User: The target is the VapA/VapB family virulence-associated protein from Caproicibacter fermentans.

Target sequence: MNEHETQGRILSDLRKALRPKMSTIEIDYFMQDIKFTSTKYPGDFSIIDVIFYQQWKVHIHDFKQYFSGDAGGIAGLGFGCGSGYLYTDDIEKLFRETKTFYWFSAEIVYYSIYFLGEKSKLLGHFQAYGGAPSVGGTGGGSGSWK

Starting minibinder: SPEEERVFRRNLDRLQELYEEFVRLLGGNDPELRRMAEEALRHIAAGDPEAARRALDALERKLEEARRQ

The two are predicted to dock like this:
């Protein structure tokens, strides 16, 4: 699957995941800021899923800051990890202002993490393609760059 | 209880750190180390912090051996 097709699938799957949680207007507002034309920064993520609780980490290769987050979601027991890219127009603002995140995974294809600030403003997103076994689902939680 | 939650988070943080190291060193491809990590996770999930700690100690020792090779 080429990059453009994968990005289109990511957006389609995200809309599907958000539909039971948000109105169409809220979904459109959230998704309008999801861009793949932003500066991208290589990084890695890891997740541990412990029945109704996930602990997420995202490391960006050229920076000492790392994201640490706690989420709920579809229950499981296991590990995930992978490599991907952080997309953001302002990485310093993202590091400073991230307060919450939303995640989803379409099993065996990709993991997506959306970093949110005040009033759920999208600050950036991390997309890992085909990198990790095993933790599927969707959820959200709180976290910050440390 | 607050104490039980603190121990749970500490063990989980430690496991995630060791798992990240396992991936960095070996690409996540060692069956024995994966089994040991999964065992530690099962003890954390079962709420058995002493068994979790022992499993984490064993995992850490095994990772140290791998690091020296």
């Amino acid at each position: 699957m080429n990059e453009h097709e994968t990005q289109g699938r990511i957006l389609s799957d995200l809309r599907k995941a958000l539909r039971p949680k948000m109105s169409t207007i809220e979904i459109d507002y959230f998704m309008q800021d999801i861009k793949f034309t932003s500066t991208k920064y290589p990084g890695d993520f890891s997740i541990i899923d412990v029945i109704f609780y996930q602990q997420w980490k995202v490391h960006i290769h050229d920076f000492k800051q790392y994201f640490s987050g706690d989420a709920g979601g579809i229950a499981g027991l296991g590990f995930g990890c992978g490599s991907g890219y952080l997309y953001t127009d302002d990485i310093e603002k993202l590091f400073r202002e991230t307060k919450t995140f939303y995640w989803f995974s379409a099993e065996i294809v990709y993991y997506s993490i959306y970093f949110l600030g005040e009033k759920s403003k999208l600050l950036g997103h991390f997309q890992a393609y085909g990198g990790a076994p095993s933790v599927g689902g969707t959820g959200g939680g709180s976290g910050s760059w440390k | 209880s607050p104490e039980e939650e603190r121990v749970f988070r500490r063990n989980l943080d430690r496991l995630q750190e060791l798992y990240e190291e396992f991936v960095r060193l070996l690409g996540g491809n060692d069956p024995e180390l994966r089994r040991m990590a999964e065992e530690a996770l099962r003890h954390i999930a079962a709420g058995d912090p002493e068994a979790a700690r022992r499993a984490l100690d064993a995992l850490e020792r095994k990772l140290e051996e791998a690091r020296r090779q």

Reply: All structures and binding effects here are computed predictions, not experimental findings.

User: What do p.Phe8Met, p.Glu20Leu and p.Val23Gln do to the starting binder?

Reply: Predicted affinity is lower. In the starting design, our reference, all three sit on helix 1: Phe8 touches the target's Val50 and Tyr53, Glu20 hydrogen-bonds to its Ser46 and His59, and Val23 meets its Cys81. Leucine cannot make those hydrogen bonds, but the candidate has no reliable placement, so the cause is uncertain.

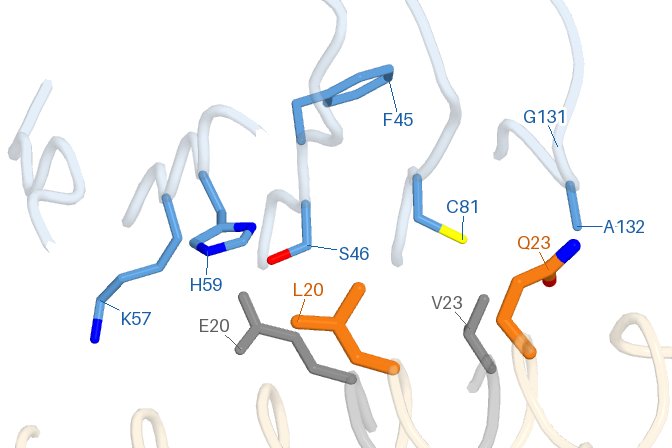
Mutations p.Glu20Leu and p.Val23Gln near target Ser46, His59 and Cys81, with old side chains gray, new ones orange and target residues blue. Each close-up shows one of several predicted models, with close polar atoms joined by dashes; the text goes by what most predictions agree on, which may be fewer bonds.

User: How about p.Leu15Met, p.Tyr19Trp and p.Glu38Asn?

Reply: These lower predicted affinity. Binder Leu15 rests against target Ile48 and Phe79, Tyr19 against Phe79 and Cys81, while Glu38 on helix 2 only grazes Phe79. Tryptophan might crowd this hydrophobic patch, though the modelled complex is too uncertain to show it.

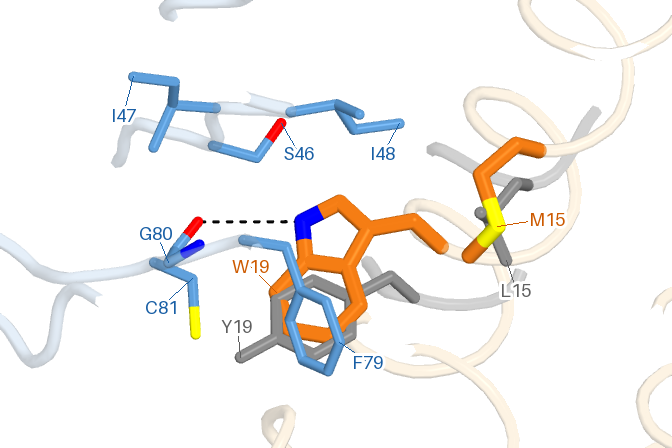
Mutations p.Tyr19Trp and p.Leu15Met beside target Ile48, Phe79 and Cys81.

User: And p.Leu12Val, p.Tyr19Phe and p.Leu26Gly?

Reply: Predicted affinity comes out lower, without a dependable binding position. In the reference, binder Leu12 reaches target Ile48, Val50, Tyr53 and Gln55. Tyr19 gives up only its hydroxyl. Leu26 has no lasting target contact, but glycine could loosen helix 1. The three effects cannot be separated.

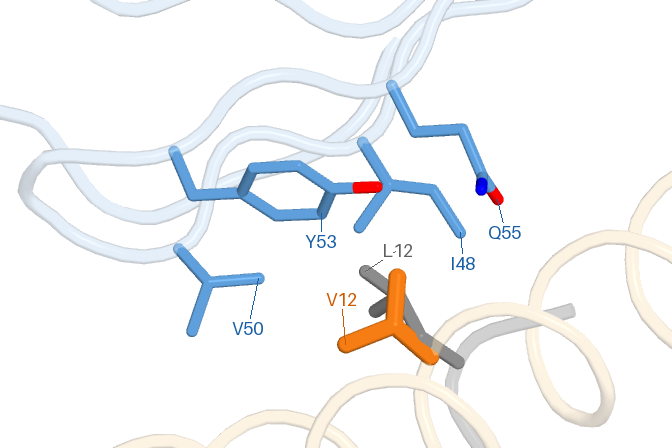
Mutation p.Leu12Val with target Ile48, Val50, Tyr53 and Gln55.

User: What happens with p.Gln16Phe, p.Ala37Met and p.Leu41Phe?

Reply: Predicted affinity is far lower. Binder Gln16 hydrogen-bonds to target Ser46 and Gln55, including their backbone, which a phenylalanine side chain cannot do. On helix 2, Ala37 touches target Phe79, and Leu41 lies over Ile48 and Leu77 to Phe79. Added bulk may compound the lost bonds, but the new arrangement is unresolved.

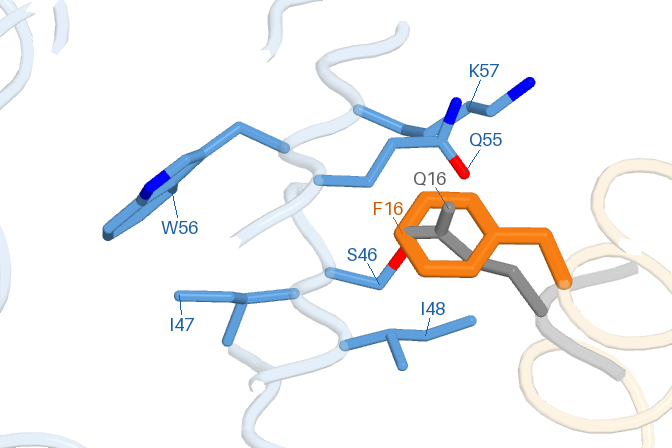
Mutation p.Gln16Phe among target Ser46, Ile48, Gln55 and Lys57.

User: What about p.Tyr19Lys, p.Glu20Asn and p.Leu41Lys?

Reply: This candidate has far lower predicted affinity. Binder Tyr19 and Leu41 both cover target Phe79, so the lysines would bring charge to a nonpolar surface, plausibly at a cost. Asn20 also has less reach than the glutamate it replaces. No trustworthy complex emerges to test either idea.

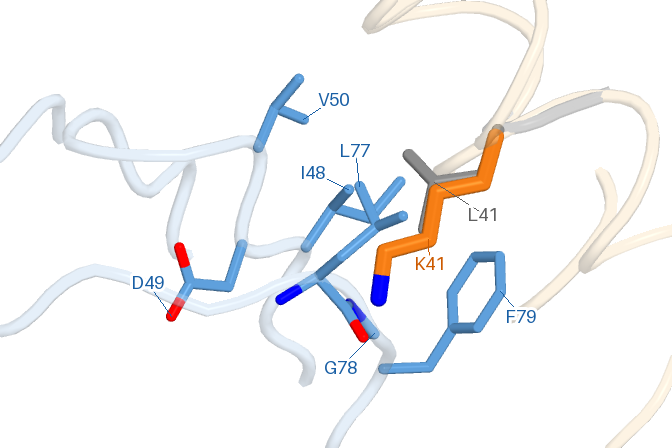
Mutation p.Leu41Lys, laid onto the reference's pose, near target Ile48, Leu77 and Phe79.

User: Suppose we take p.Leu12Val, p.Leu15Glu and p.Ala45Glu.

Reply: Predicted affinity is lower, and the placement is uncertain. Besides shortening binder Leu12, this puts carboxylates where Leu15 meets target Ile48 and Phe79 and where Ala45 brushes Val50 and Leu77. Shielding charges from water there is probably unfavorable, although no mutation is isolated.

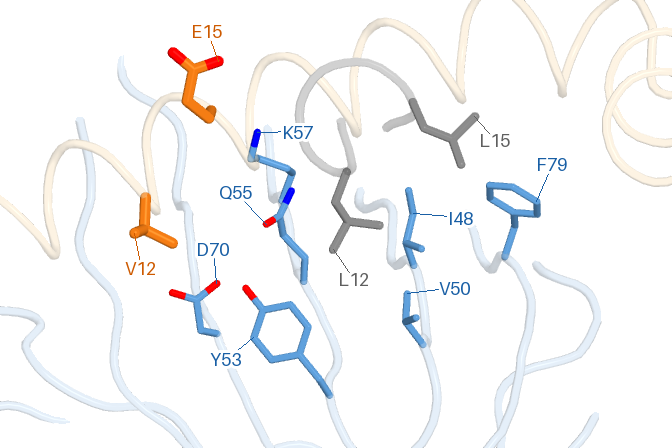
Mutations p.Leu12Val and p.Leu15Glu, laid onto the reference's pose, near target Ile48, Tyr53 and Phe79.

User: What does p.Gln16Asn do alone?

Reply: It lowers predicted affinity. Asparagine keeps the amide but is one methylene shorter. In this setting it may not comfortably reach target Ser46 and Gln55, an inference that the poorly defined complex cannot confirm.

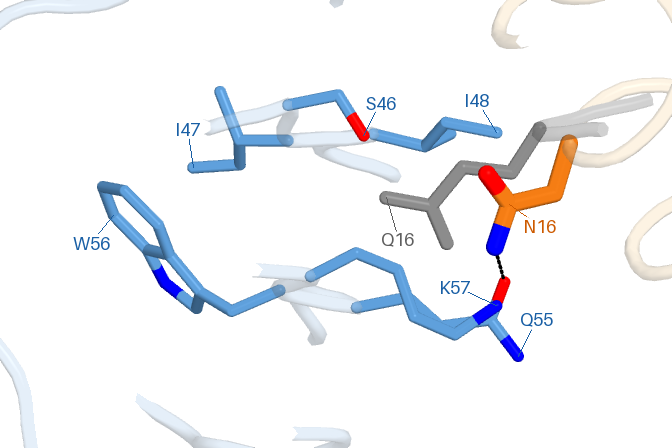
Mutation p.Gln16Asn beside target Ser46, Gln55 and Lys57.

User: How do p.Arg9Leu, p.Gln16Phe and p.Glu20Ala fare?

Reply: Predicted affinity is lower. Binder Arg9 hydrogen-bonds to target Tyr53 and forms a salt bridge with Asp70, while Gln16 and Glu20 bond to the region around target Ser46. None of the replacement side chains can do this, which may explain why the candidate finds no clear position.

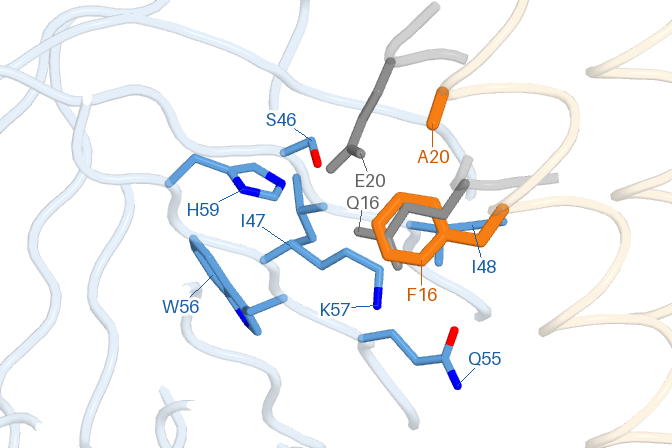
Mutations p.Gln16Phe and p.Glu20Ala near target Ser46, Gln55 and His59.

User: And p.Ala37Ile by itself?

Reply: That gives lower predicted affinity. Binder Ala37 touches target Phe79, a chemically reasonable partner for isoleucine. The branched side chain may lack room among its present neighbors, but with no credible placement, the contacts leave this unexplained.

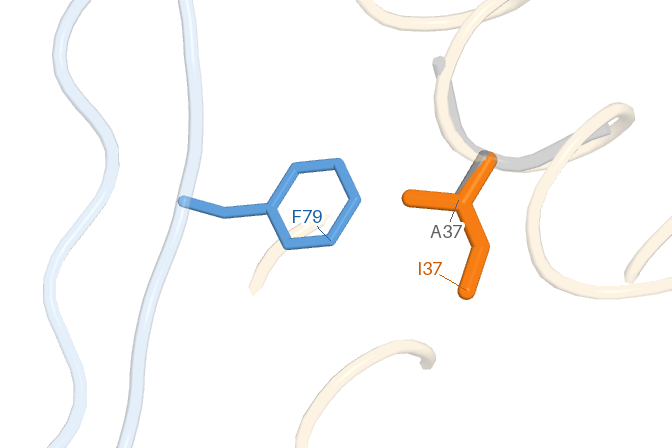
Mutation p.Ala37Ile next to target Phe79.

User: What comes of p.Leu12Ile, p.Gln16Glu and p.Glu20Met?

Reply: Together they lower predicted affinity. Isoleucine changes the binder's shape against target Ile48 and Tyr53, Glu16 lacks glutamine's hydrogen-bond donor, and Met20 gives up the bonds to target Ser46 and His59. Any could matter, as the candidate's contacts are undetermined.

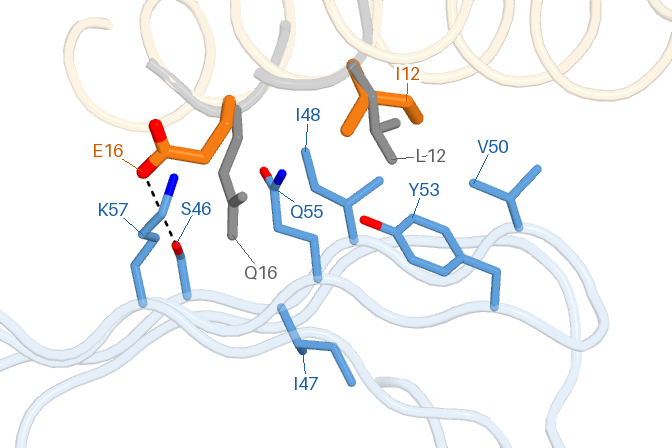
Mutations p.Gln16Glu and p.Leu12Ile with target Ser46, Ile48, Tyr53 and Gln55.

User: How about p.Tyr19Val, p.Val23Gln and p.Ala37Ile?

Reply: Predicted affinity is higher, and this candidate becomes the reference. Where binder Val23 touched only target Cys81, Gln23 also hydrogen-bonds to Asp44 and the backbone of Gly82. Val19 keeps the contacts with target Phe79 and Cys81, and Ile37 stays on Phe79. The binder's Phe22, Arg34 and Glu38 now meet that ring too, while Leu15 leaves it. Binder Phe8 loses target Tyr53, and Arg9 loses its salt bridge.

Since p.Ala37Ile alone lowers predicted affinity, context matters. Perhaps the smaller Val19 makes room for helix 2 around target Phe79, but the credit belongs to the combination.

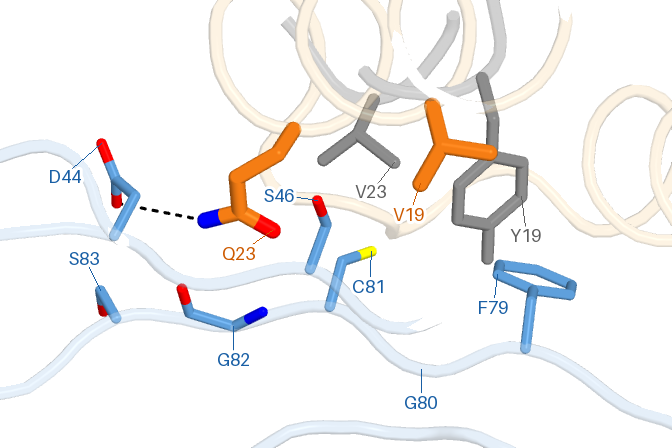
Mutations p.Val23Gln and p.Tyr19Val with target Asp44, Phe79, Cys81 and Gly82.

User: What does p.Gln16Asn do on this reference?

Reply: Predicted affinity is lower. Binder Asn16 still hydrogen-bonds to target Ser46 and Gln55 and touches Ile48 and Lys57, but its backbone partner is Gln55 rather than Ser46. Binder Val19 gains contact with Ser46. These small shifts do not clearly account for the decline.

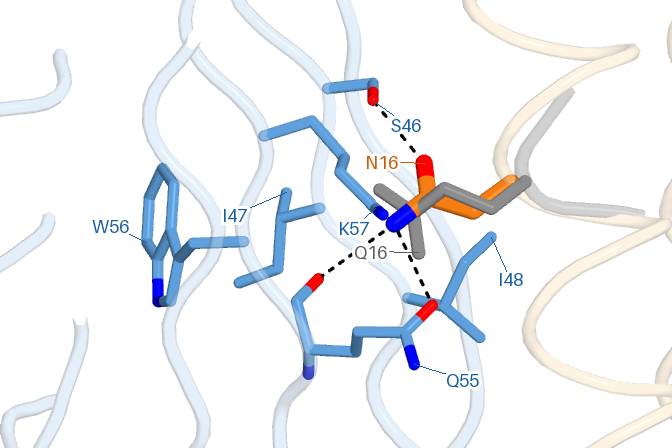
Mutation p.Gln16Asn among target Ser46, Ile48, Gln55 and Lys57.

User: And p.Glu20Leu alone?

Reply: Predicted affinity is essentially unchanged, so the reference stays. Binder Glu20 touches target Lys57 and hydrogen-bonds to His59, whereas Leu20 lies against Asp44 and Phe45. Binder Val19 gains target Ser46, and Phe22 loses Phe79. The new packing seems to roughly offset the lost polar contact.

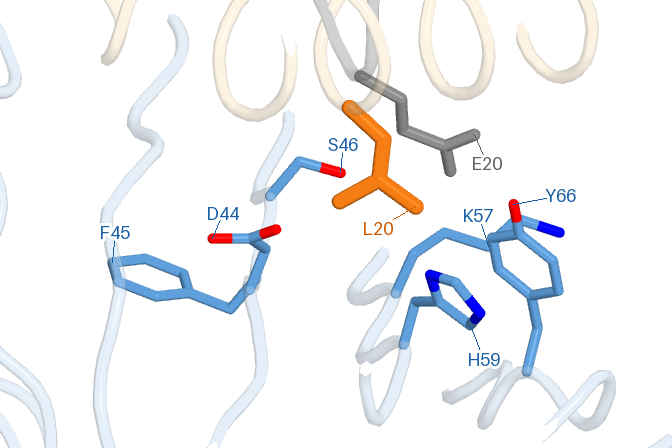
Mutation p.Glu20Leu with target Asp44, Phe45, Lys57 and His59.

User: What about p.Glu17Asp?

Reply: It leaves predicted affinity about the same and is not kept. Neither acid at binder position 17 contacts the target steadily, and the charge is preserved. Binder Leu12 loses its contact with target Val50, apparently at little cost.

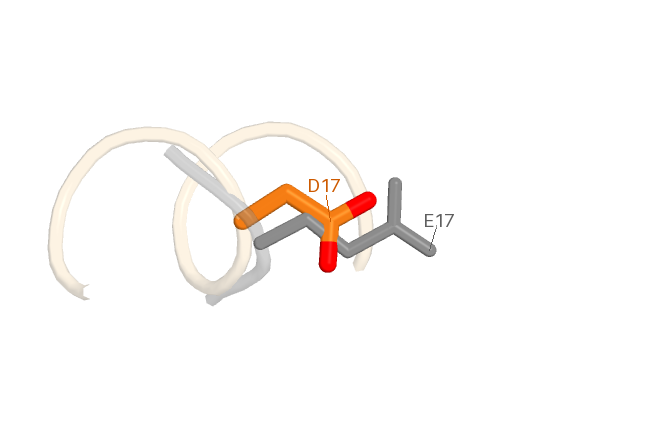
Mutation p.Glu17Asp, with no target residue close enough to draw.

User: What happens with p.Phe8Met, p.Gln16Asn and p.Glu20Leu together?

Reply: Predicted affinity is far higher, making this the new reference. Binder Asn16 hydrogen-bonds to target Ser46 and Gln55, with its own backbone now bonding to Ser46 as well. Leu20 trades target Lys57 and His59 for Asp44, Phe45, Ser46 and Tyr66. Lys57 instead forms a salt bridge with binder Asp13 and touches Glu17, and binder Val19 reaches Ser46. Met8 only skims target Val50, where Phe8 made firmer contact. Binder Leu12 loses target Ile48 and Gln55, and Phe22 loses Phe79.

Neither p.Gln16Asn nor p.Glu20Leu helps alone, and p.Phe8Met is never isolated. Together they may let helix 1 settle closer to the target strand carrying Ser46.

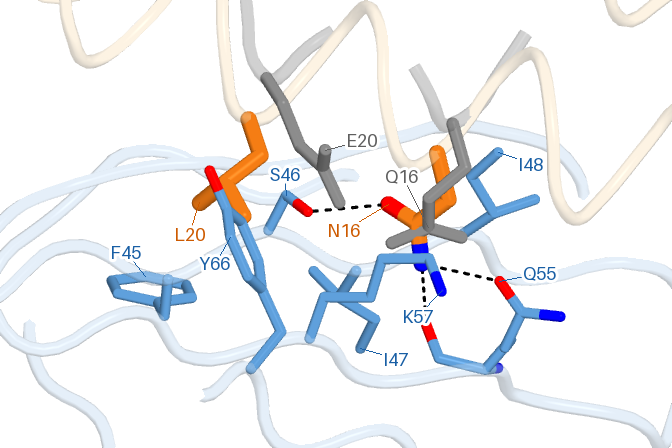
Mutations p.Gln16Asn and p.Glu20Leu with target Phe45, Ser46, Gln55 and Tyr66.

User: How do p.Met8Ile, p.Arg9Lys and p.Gln23Thr compare?

Reply: They give far lower predicted affinity. Binder Ile8 has no steady target contact, and Lys9 loses arginine's hydrogen bond and packing with target Tyr53. Thr23 still touches target Asp44 and Gly82, but without glutamine's hydrogen bonds or its Cys81 contact. Helix 1 appears to lose its hold at both ends of the site, though each mutation's share is unknown.

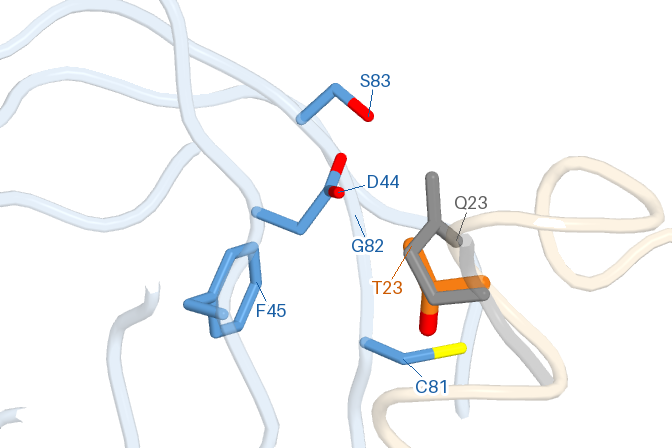
Mutation p.Gln23Thr near target Asp44, Cys81 and Gly82.

User: What does p.Leu12Val do alone?

Reply: Predicted affinity is higher, and the mutation joins the reference. Binder Leu12 touched target Val50 and Tyr53, while Val12 touches Ile48 and Tyr53. Binder Met8 gains Tyr53 and Asp13 hydrogen-bonds to target Gln55, although Arg9 loses its hydrogen bond to Tyr53. The shorter side chain may permit a closer fit. The earlier candidates with this mutation and lower predicted affinity had other changes and a different background.

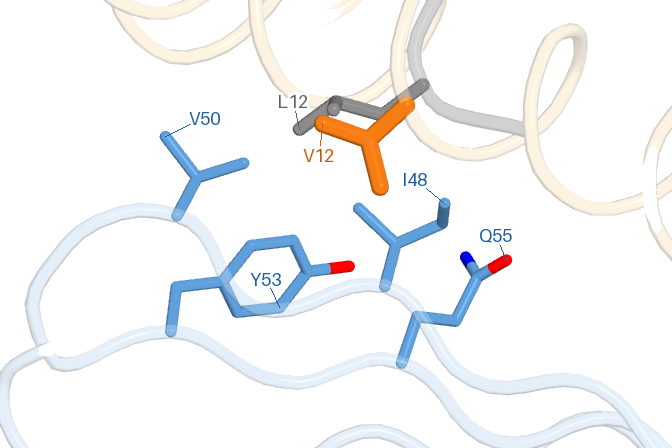
Mutation p.Leu12Val beside target Ile48, Val50, Tyr53 and Gln55.

User: And p.Val12Phe, p.Asp13Ala and p.Ile37Val?

Reply: Predicted affinity is far lower. Binder Phe12 touches target Ile48 and Val50 but not Tyr53, which binder Met8 and Arg9 also lose. Ala13 gives up the hydrogen bond to target Gln55 and the salt bridge to Lys57. Val37 still meets target Phe79. Bulk at position 12 and the missing carboxylate are plausible causes, but neither is isolated.

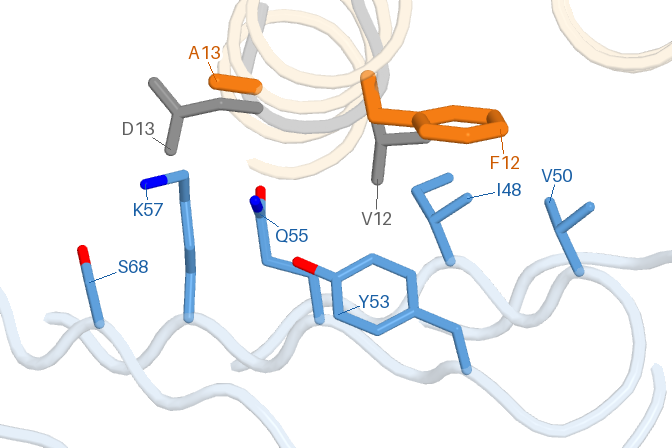
Mutations p.Val12Phe and p.Asp13Ala with target Ile48, Tyr53, Gln55 and Lys57.

User: Which design is best overall, and what does this target want?

Reply: The best carries p.Phe8Met, p.Leu12Val, p.Gln16Asn, p.Tyr19Val, p.Glu20Leu, p.Val23Gln and p.Ala37Ile. Its predicted affinity is far higher than the starting binder's, and its interface is modelled with confidence.

Its sequence: SPEEERVMRRNVDRLNELVLEFQRLLGGNDPELRRMIEEALRHIAAGDPEAARRALDALERKLEEARRQ

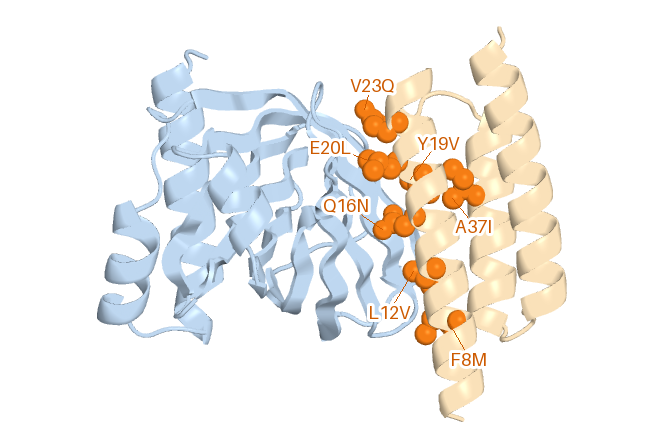
The whole final complex, with the target pale blue, the binder pale orange and side chains that differ from the start as orange spheres.

The predictions favor a binder whose helix 1 lies along the target's strands, mixing compact nonpolar side chains with well-placed polar ones. Binder Val12 and Leu15 cover target Ile48, with Met8, Arg9 and Val12 against Tyr53. Val19 meets target Phe79 and Cys81, and Leu20 lies over Asp44 to Ser46. The polar anchors are an acid at binder position 13 for target Gln55 and Lys57, an amide at 16 for Ser46 and Gln55, and a long amide at 23 for Asp44 and the Gly82 backbone. On helix 2, Ile37 joins Arg34 and Glu38 around target Phe79, while nonpolar Leu41 and Ala45 cover Leu77.

The predictions disfavor candidates with aromatic bulk at binder positions 12 or 16, charge at 15, 19 or 41, or shortened side chains at 13 or 23, although that evidence comes from combined mutations. Above all, they favor side chains chosen together: Asn16 and Ile37 each lower predicted affinity when introduced alone, yet both belong to the best design.